Substitutions in a nanobody against a BrnT family toxin

The site on this BrnT family toxin from Hyphomicrobiales posed a mixed chemical problem. Its strands presented aliphatic and aromatic side chains among charged and polar ones, so a binder had to cover greasy surface while leaving polar groups with partners or with water. The binder was a 123-residue nanobody, and each step altered the best design so far, called the current lead. All structures and binding outcomes here were computed, and none was measured.

Target sequence: MGQNATCSWHDEKREIVFRSRGIDFADLEAFFCDSQAIVRLDDRRDYGEQRFNMLAREFGVVLNITFTPRAGRYHLISARIANRKEREIYAEAKR

Starting nanobody: QVQLVESGGGLVQAGGSLRLSCAASGRSISEYVMAWFRQAPGKEREFVAAVFTEGYPEYADSVKGRFTISRDNAKNTVFLQMNSLKPEDTAVYYCAATDSSGYVNLARGYDYWGQGTQVTVSS

Folding the sequences together gives this model.
């Protein structure tokens, strides 16, 4: 189990996501500071806990970050670059 | 269409407590992210707290540890318990709602609003 001040994660998942996508969970704290971030409940399955998808921007990129709140941190489940539809949703959310 | 009516506001001394209620009608709140906002005279309306359909809450930093948002879906009501009140908490408090099926900016992404209830905290 890895963590920093804002986030936590399973180290095996961190390695898998970094190797497959070039995204390091340890670098994702800044995305939670995006005041334009948008969030929805991920209700695709009953995971036994609440899961959320966040669209947030930092470092010139919009990510889709899946997390669950745990023990005062955002426990990171997955992260990927937002697809075109998601980037459009993010860009238009103020409307 | 959901209609929201706030109640429970009033005058209270600093250090005191109030419990606000938001009664919803027209639709069940079970499908909505529910929130409280406040607006002091001459200031922009600001986010106070939100609660997701499953009961997960988020709070503005200025109220964290002092305020508690909760929902009672059976009564179609949302509450804001405000403890350790300060004069700077003086504002009109608004209940707000948005459909939980899409992405929400918790600070400003709400479609339905109540008329507000006044909270005045005296020193």
């Amino acid at each position: 189990m890895g963590q920093n001040a804002t986030c936590s994660w399973h180290d095996e998942k961190r390695e898998i996501v970094f190797r497959s996508r070039g995204i390091d969970f340890a670098d994702l704290e800044a995305f939670f500071c995006d005041s334009q971030a948008i969030v929805r409940l991920d209700d695709r399955r009953d995971y036994g806990e609440q899961r959320f998808n966040m669209l947030a921007r930092e470092f010139g990129v919009v990510l889709n970050i899946t997390f669950t709140p745990r023990a005062g941190r955002y426990h990171l489940i997955s992260a990927r670059i937002a697809n075109r539809k998601e980037r459009e949703i993010y860009a238009e959310a103020k409307r | 269409q959901v209609q929201l009516v706030e109640s429970g506001g009033g005058l209270v001394q600093a250090g005191g407590s109030l419990r606000l209620s938001c009664a919803a009608s027209g639709r069940s709140i079970s499908e909505y992210v529910m929130a409280w906002f406040r607006q002091a005279p001459g200031k922009e309306r600001e986010f106070v707290a939100a609660v997701f359909t499953e009961g997960y809450p988020e709070y503005a930093d200025s109220v964290k540890g002092r305020f508690t948002i909760s929902r009672d879906n059976a009564k179609n009501t949302v509450f804001l318990q405000m403890n350790s009140l300060k004069p700077e908490d003086t504002a009109v408090y608004y209940c707000a709602a948005t459909d939980s099926s899409g992405y929400v900016n918790l600070a400003r992404g709400y479609d339905y609003w109540g008329q507000g209830t006044q909270v005045t905290v005296s020193s």

Numbering runs sequentially along each chain and follows no antibody scheme. In the starting model, the binder's CDR2 loop lay against target Gln50, Phe52 and Pro69, while CDR3 covered the region around target Val39.

Step 1 changed binder Pro57 to Thr, at a CDR2 position with no lasting target contact. The substitution improved predicted binding and was carried forward. Thr57 made no lasting contact either, so the contacts did not explain the gain, although removing the proline ring may have relaxed the backbone.

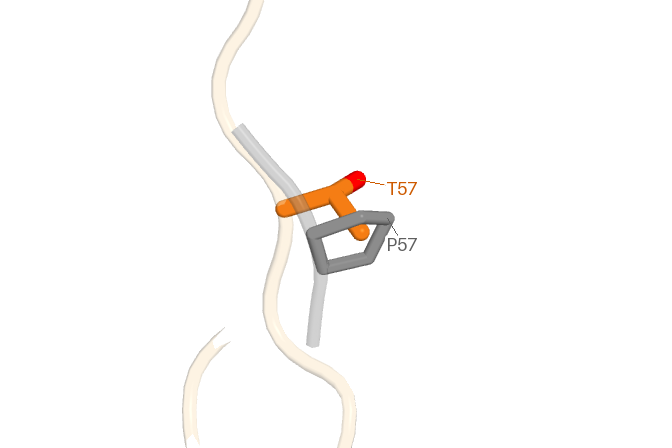
Pro57 to Thr, with the old side chain gray and the new one orange; target residues, blue in these close-ups, are too distant to appear here. The close-ups each come from a single predicted structure, whose polar contacts are dashed; a bond that most other predictions lack is treated as absent in the text.

Step 2 changed Arg108 to Ser in CDR3. The arginine had hydrogen-bonded to the backbone of target Ser35 and rested against target Arg95, despite their like charges. With serine present, the modelled hold loosened greatly, and the current lead was kept. No reliable binding pose emerged. Arginine's reach may have been worth more than the repulsion cost.

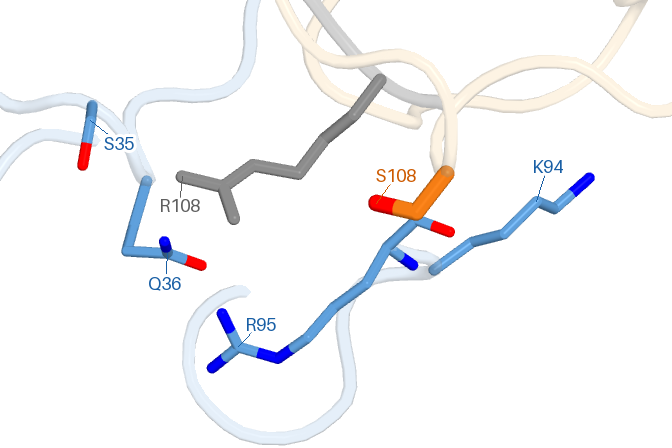
Arg108 to Ser, overlaid on the earlier pose beside target Ser35, Gln36, Lys94 and Arg95.

Step 3 combined Ser28 to Thr in CDR1 with Asp99 to Ser and Ala107 to Tyr in CDR3. None of the old residues had consistently touched the target. The prediction was stronger binding, and all three joined the current lead. The new residues formed no persistent contacts, and a salt bridge from binder Asp111 to target Lys94 disappeared, leaving the gain unexplained and attributable only to the set.

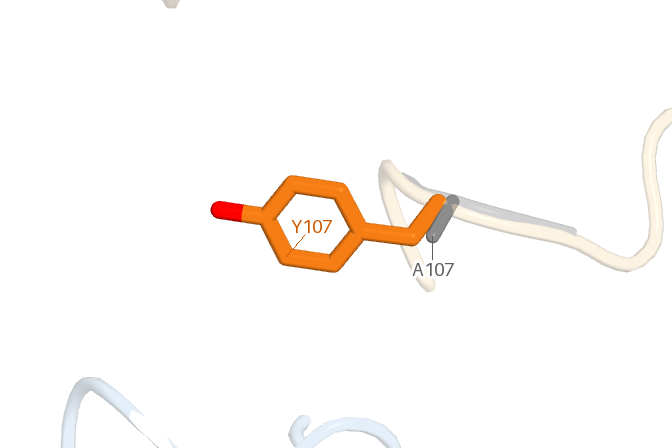
Ala107 to Tyr, with no target residue near enough to draw.

Step 4 changed Gly102 to Phe in CDR3, where glycine had only grazed target Val39 and Arg40. With phenylalanine introduced, computed affinity fell sharply, and the substitution was dropped. The binder could not be placed with confidence. Perhaps the ring lacked room, or the loop needed glycine's backbone freedom.

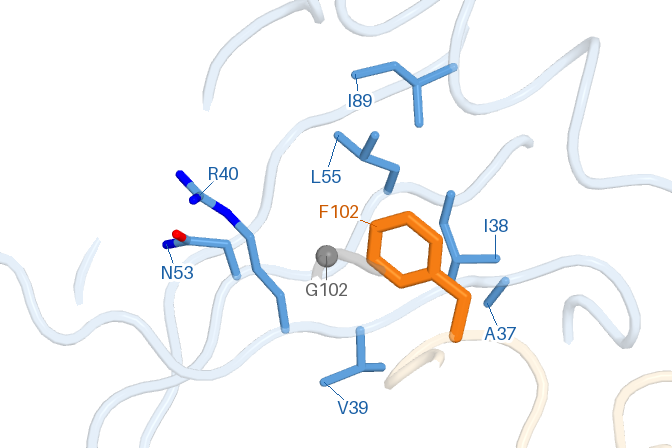
Gly102 to Phe, overlaid on the earlier pose near target Ile38, Val39 and Arg40.

Step 5 combined Gly102 to Phe, Tyr103 to Gln and Asn105 to Ile. Beside the glycine's light contact, Tyr103 had nestled against target Ile38, Val39, Arg40, Asn53, Leu55 and Ile89, and Asn105 had hydrogen-bonded to the backbone of target Ser35. The set greatly weakened predicted binding and was discarded. No dependable pose remained, but Phe102 alone had already had that effect, so the other two could not be judged.

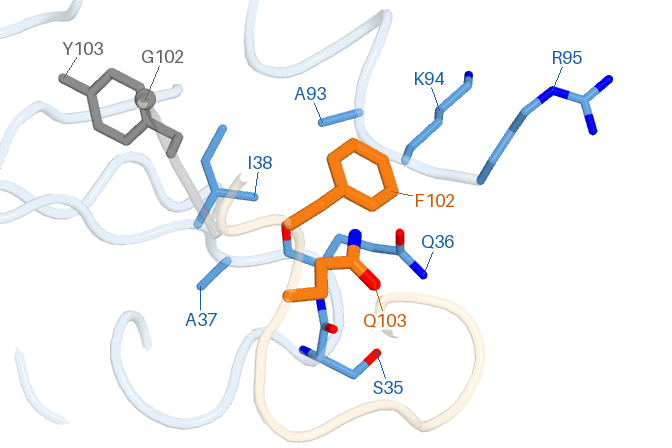
Tyr103 to Gln and Gly102 to Phe, overlaid on the earlier pose near target Gln36, Ile38 and Arg95.

Step 6 changed binder Phe52 to Tyr, Tyr103 to Thr and Val104 to Thr. The phenylalanine had touched target Val39 and Phe52, Tyr103 had covered the patch around target Ile38, and Val104 had shared a backbone hydrogen bond with target Val39. With these present, the expected hold loosened severely, and none was kept. The pose was unresolved. All three made the surface more polar or less aromatic, a plausible cost, but their effects were inseparable.

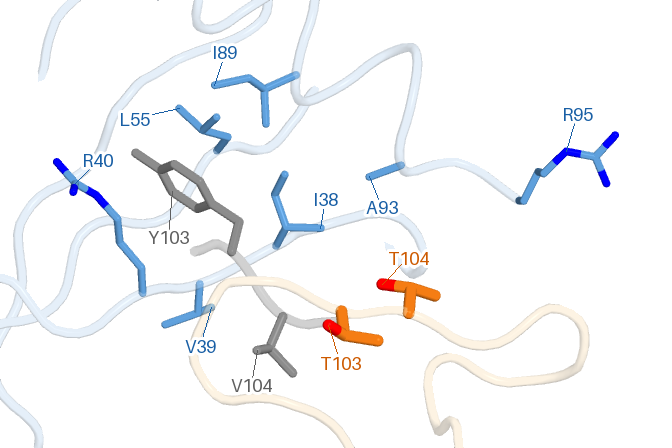
Tyr103 to Thr and Val104 to Thr, overlaid on the earlier pose near target Ile38, Val39, Leu55 and Ile89.

Step 7 changed Glu54 to Asp in CDR2, where glutamate had lain against target Leu41 and Gln50. The forecast was much weaker binding, so Glu54 stayed. No trustworthy pose was found. Because the charge was conserved, the loss of one methylene and its reach was a likelier cause.

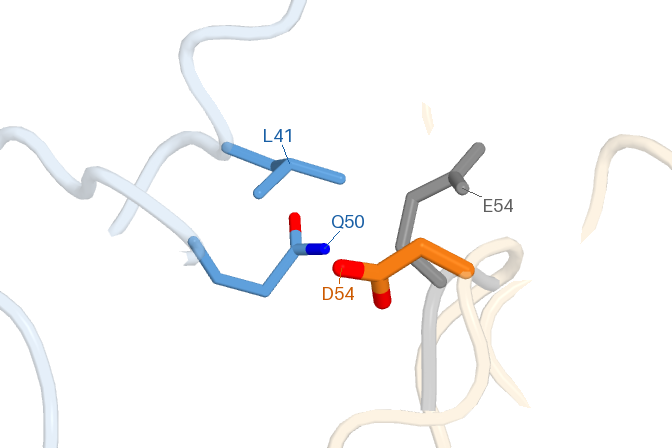
Glu54 to Asp, with target Leu41 and Gln50.

Step 8 changed Tyr103 to Ser, at the ring that had spanned target Ile38, Leu55, Ile89 and their neighbors. With serine introduced, predicted affinity dropped steeply, and tyrosine was retained. The variant had no convincing pose, probably because a small polar side chain could not cover this largely hydrophobic patch.

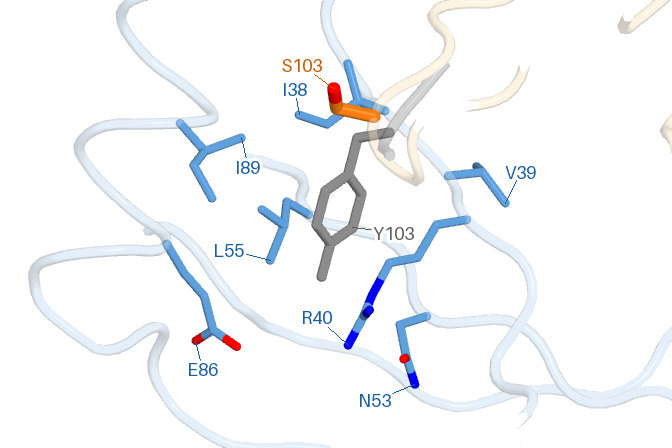
Tyr103 to Ser, overlaid on the earlier pose near target Ile38, Arg40, Leu55 and Ile89.

Step 9 combined Gly55 to Asn, Glu58 to Leu and Val104 to Ala. Gly55 had brushed target Gln50, Glu58 had leaned on and hydrogen-bonded to target Tyr74, and Val104 had paired with the backbone of target Val39. The combination weakened computed binding greatly and was set aside, with no reliable pose. Leucine could not supply glutamate's side-chain hydrogen bond, which offered one explanation, though no substitution was isolated.

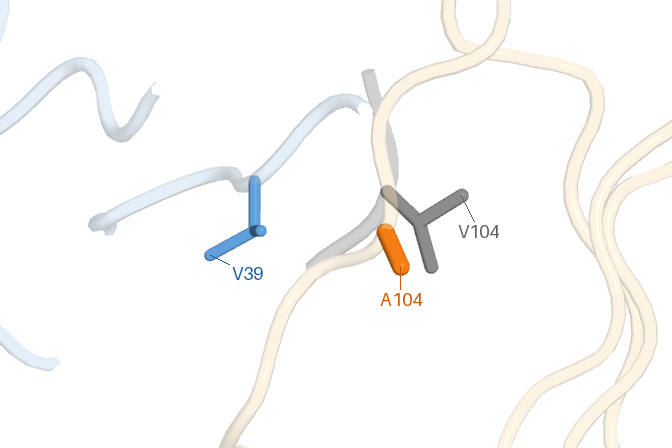
Val104 to Ala, with target Val39.

Step 10 changed Tyr103 to Met, again over the patch around target Ile38 and Leu55. With methionine present, the modelled hold became far looser, and the current lead stood. The binder's placement was uncertain. Hydrophobicity alone seemed insufficient, perhaps because a flexible chain lacked a ring's broad, rigid face.

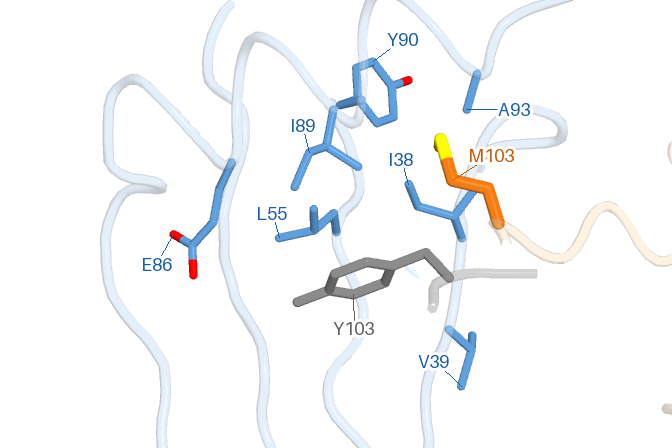
Tyr103 to Met, overlaid on the earlier pose near target Ile38, Leu55, Ile89 and Tyr90.

Step 11 combined Gly102 to Ser, Tyr103 to Lys and Arg108 to Asn. The first two positions had adjoined target Val39 and Arg40, while Arg108 in the current lead hydrogen-bonded to target Gln36 and touched target Arg95. Binding was predicted to be far weaker, and the set was dropped. No credible pose emerged. A lysine charge over hydrophobic surface was a likely liability, as was shortening residue 108, but their shares were unknown.

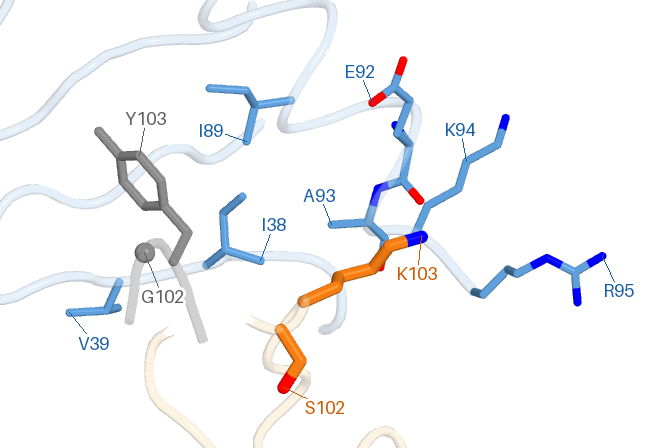
Tyr103 to Lys and Gly102 to Ser, overlaid on the earlier pose near target Ile38, Val39, Ile89 and Glu92.

Step 12 changed Glu54 to Arg, Val104 to Gly and Arg108 to Gly. The glutamate had met target Leu41 and Gln50, the valine target Val39, and the arginine target Gln36 and Arg95. With these introduced, computed affinity fell heavily, and none was retained. The pose was undetermined. Either the charge reversal or a more flexible CDR3 stripped of two side chains could have contributed.

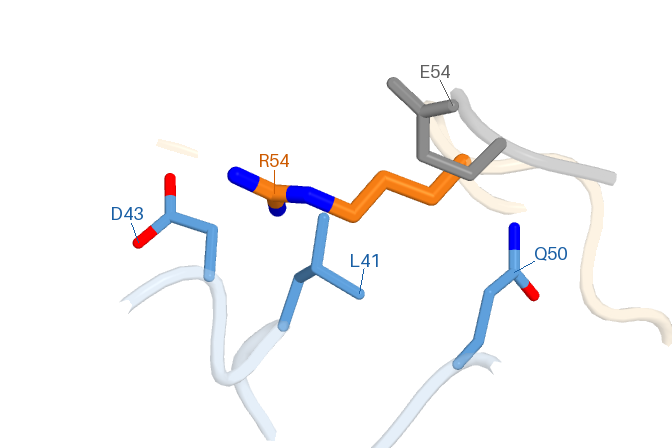
Glu54 to Arg, overlaid on the earlier pose near target Leu41, Asp43 and Gln50.

Step 13 changed Tyr103 to Trp, where tyrosine had covered target Ile38, Val39, Arg40, Asn53, Leu55 and Ile89. The substitution had essentially no effect on predicted binding, so tyrosine stayed. Tryptophan kept those contacts and added target Met54. Set against serine and methionine, this suggested that a broad aromatic face mattered and that the tyrosine hydroxyl was dispensable.

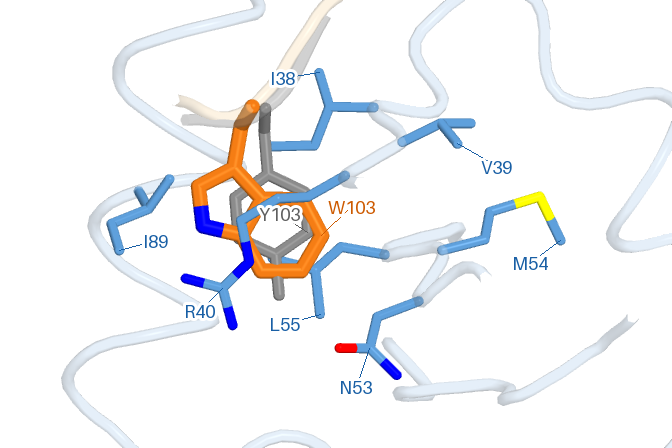
Tyr103 to Trp, with target Ile38, Val39, Arg40, Asn53, Met54, Leu55 and Ile89.

Step 14 changed Tyr56 to Asn in CDR2, where the ring had sat against target Phe52, Phe67 and Pro69. With asparagine present, the expected hold slackened greatly, and the substitution was discarded. No dependable pose was obtained. A short amide was probably a poor partner for that cluster of nonpolar rings.

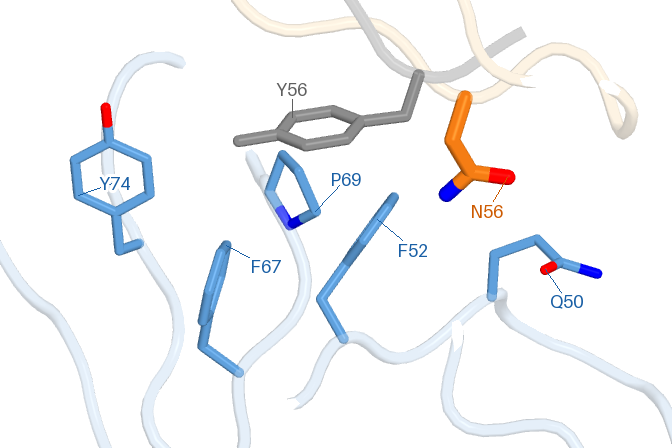
Tyr56 to Asn, with target Gln50, Phe52, Phe67, Pro69 and Tyr74.

Step 15 changed Gly55 to Ser, where glycine had made only glancing contact with target Gln50. The prediction was much stronger binding, and this became the current lead. Ser55 hydrogen-bonded to target Gln50, binder Thr53 gained a hydrogen bond to the same residue, and binder Phe52 gained contact with target Arg40 and Leu41. Binder Glu54 lost its contact with target Gln50, as did binder Tyr103 with target Asn53. The small hydroxyl side chain may have anchored CDR2 in a closer fit. Asparagine here had been tried only alongside other substitutions, so its own effect remained unknown.

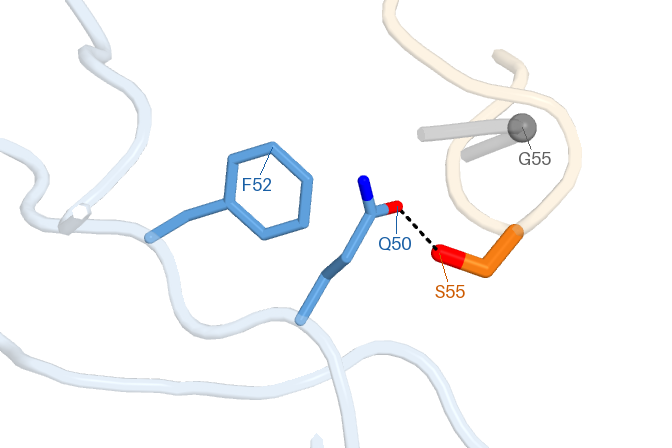
Gly55 to Ser, with the earlier binder overlaid on the new pose beside target Gln50 and Phe52.

Step 16 changed Tyr56 to Thr, where the ring still rested on target Phe52, Phe67 and Pro69. With threonine introduced, predicted affinity fell sharply, and the current lead was unchanged. The binder had no reliable placement. Like asparagine, threonine was probably too small and polar to cover the cluster.

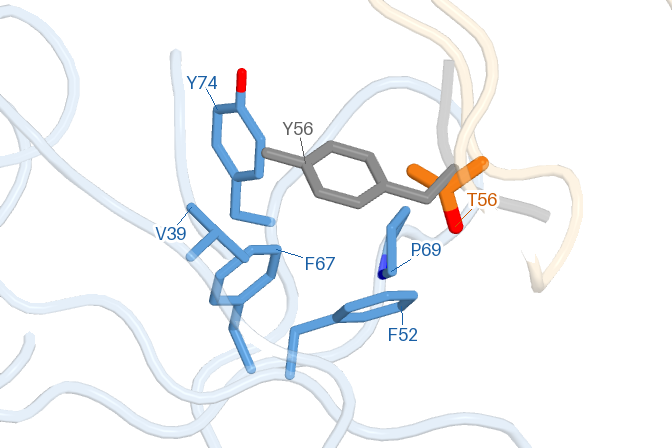
Tyr56 to Thr, overlaid on the earlier pose near target Phe52, Phe67 and Pro69.

The best design came from step 15 and carried Ser28 to Thr, Gly55 to Ser, Pro57 to Thr, Asp99 to Ser and Ala107 to Tyr. It was predicted to bind far better than the starting nanobody, with a confidently modelled interface.

Final nanobody: QVQLVESGGGLVQAGGSLRLSCAASGRTISEYVMAWFRQAPGKEREFVAAVFTESYTEYADSVKGRFTISRDNAKNTVFLQMNSLKPEDTAVYYCAATSSSGYVNLYRGYDYWGQGTQVTVSS

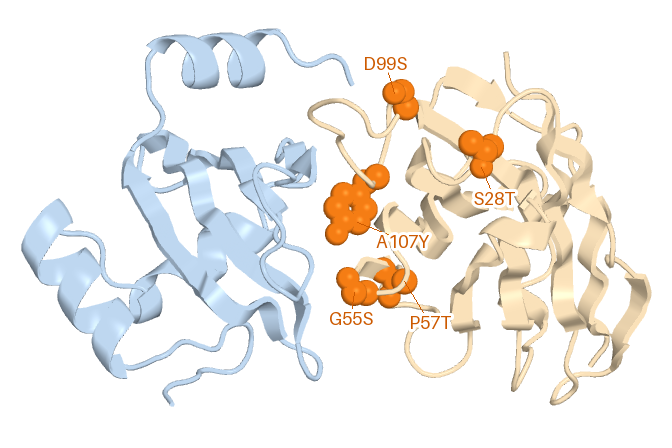
The whole final complex, with the target pale blue, the binder pale orange and the side chains that differ from the start as orange spheres.

The predictions favored aromatic side chains on two largely hydrophobic patches: Tyr or Trp at binder position 103, over target Ile38, Val39, Arg40, Leu55 and Ile89, and Tyr56 against target Phe52, Phe67 and Pro69. Binder Phe52 bridged the two. Around them, the predictions favored a small hydrogen-bonding serine at position 55, which joined Thr53 in engaging target Gln50. Binder Glu58 bonded to target Tyr74, Asn105 to the backbone of target Ser35, and the Val104 backbone to that of target Val39, although these three and binder Phe52 were never varied alone. Thr57 and the combination of Thr28, Ser99 and Tyr107 were favored without lasting target contact. The predictions argued against nonaromatic replacements at binder positions 56 and 103, a bulky ring in place of Gly102, and shortening Glu54 or Arg108.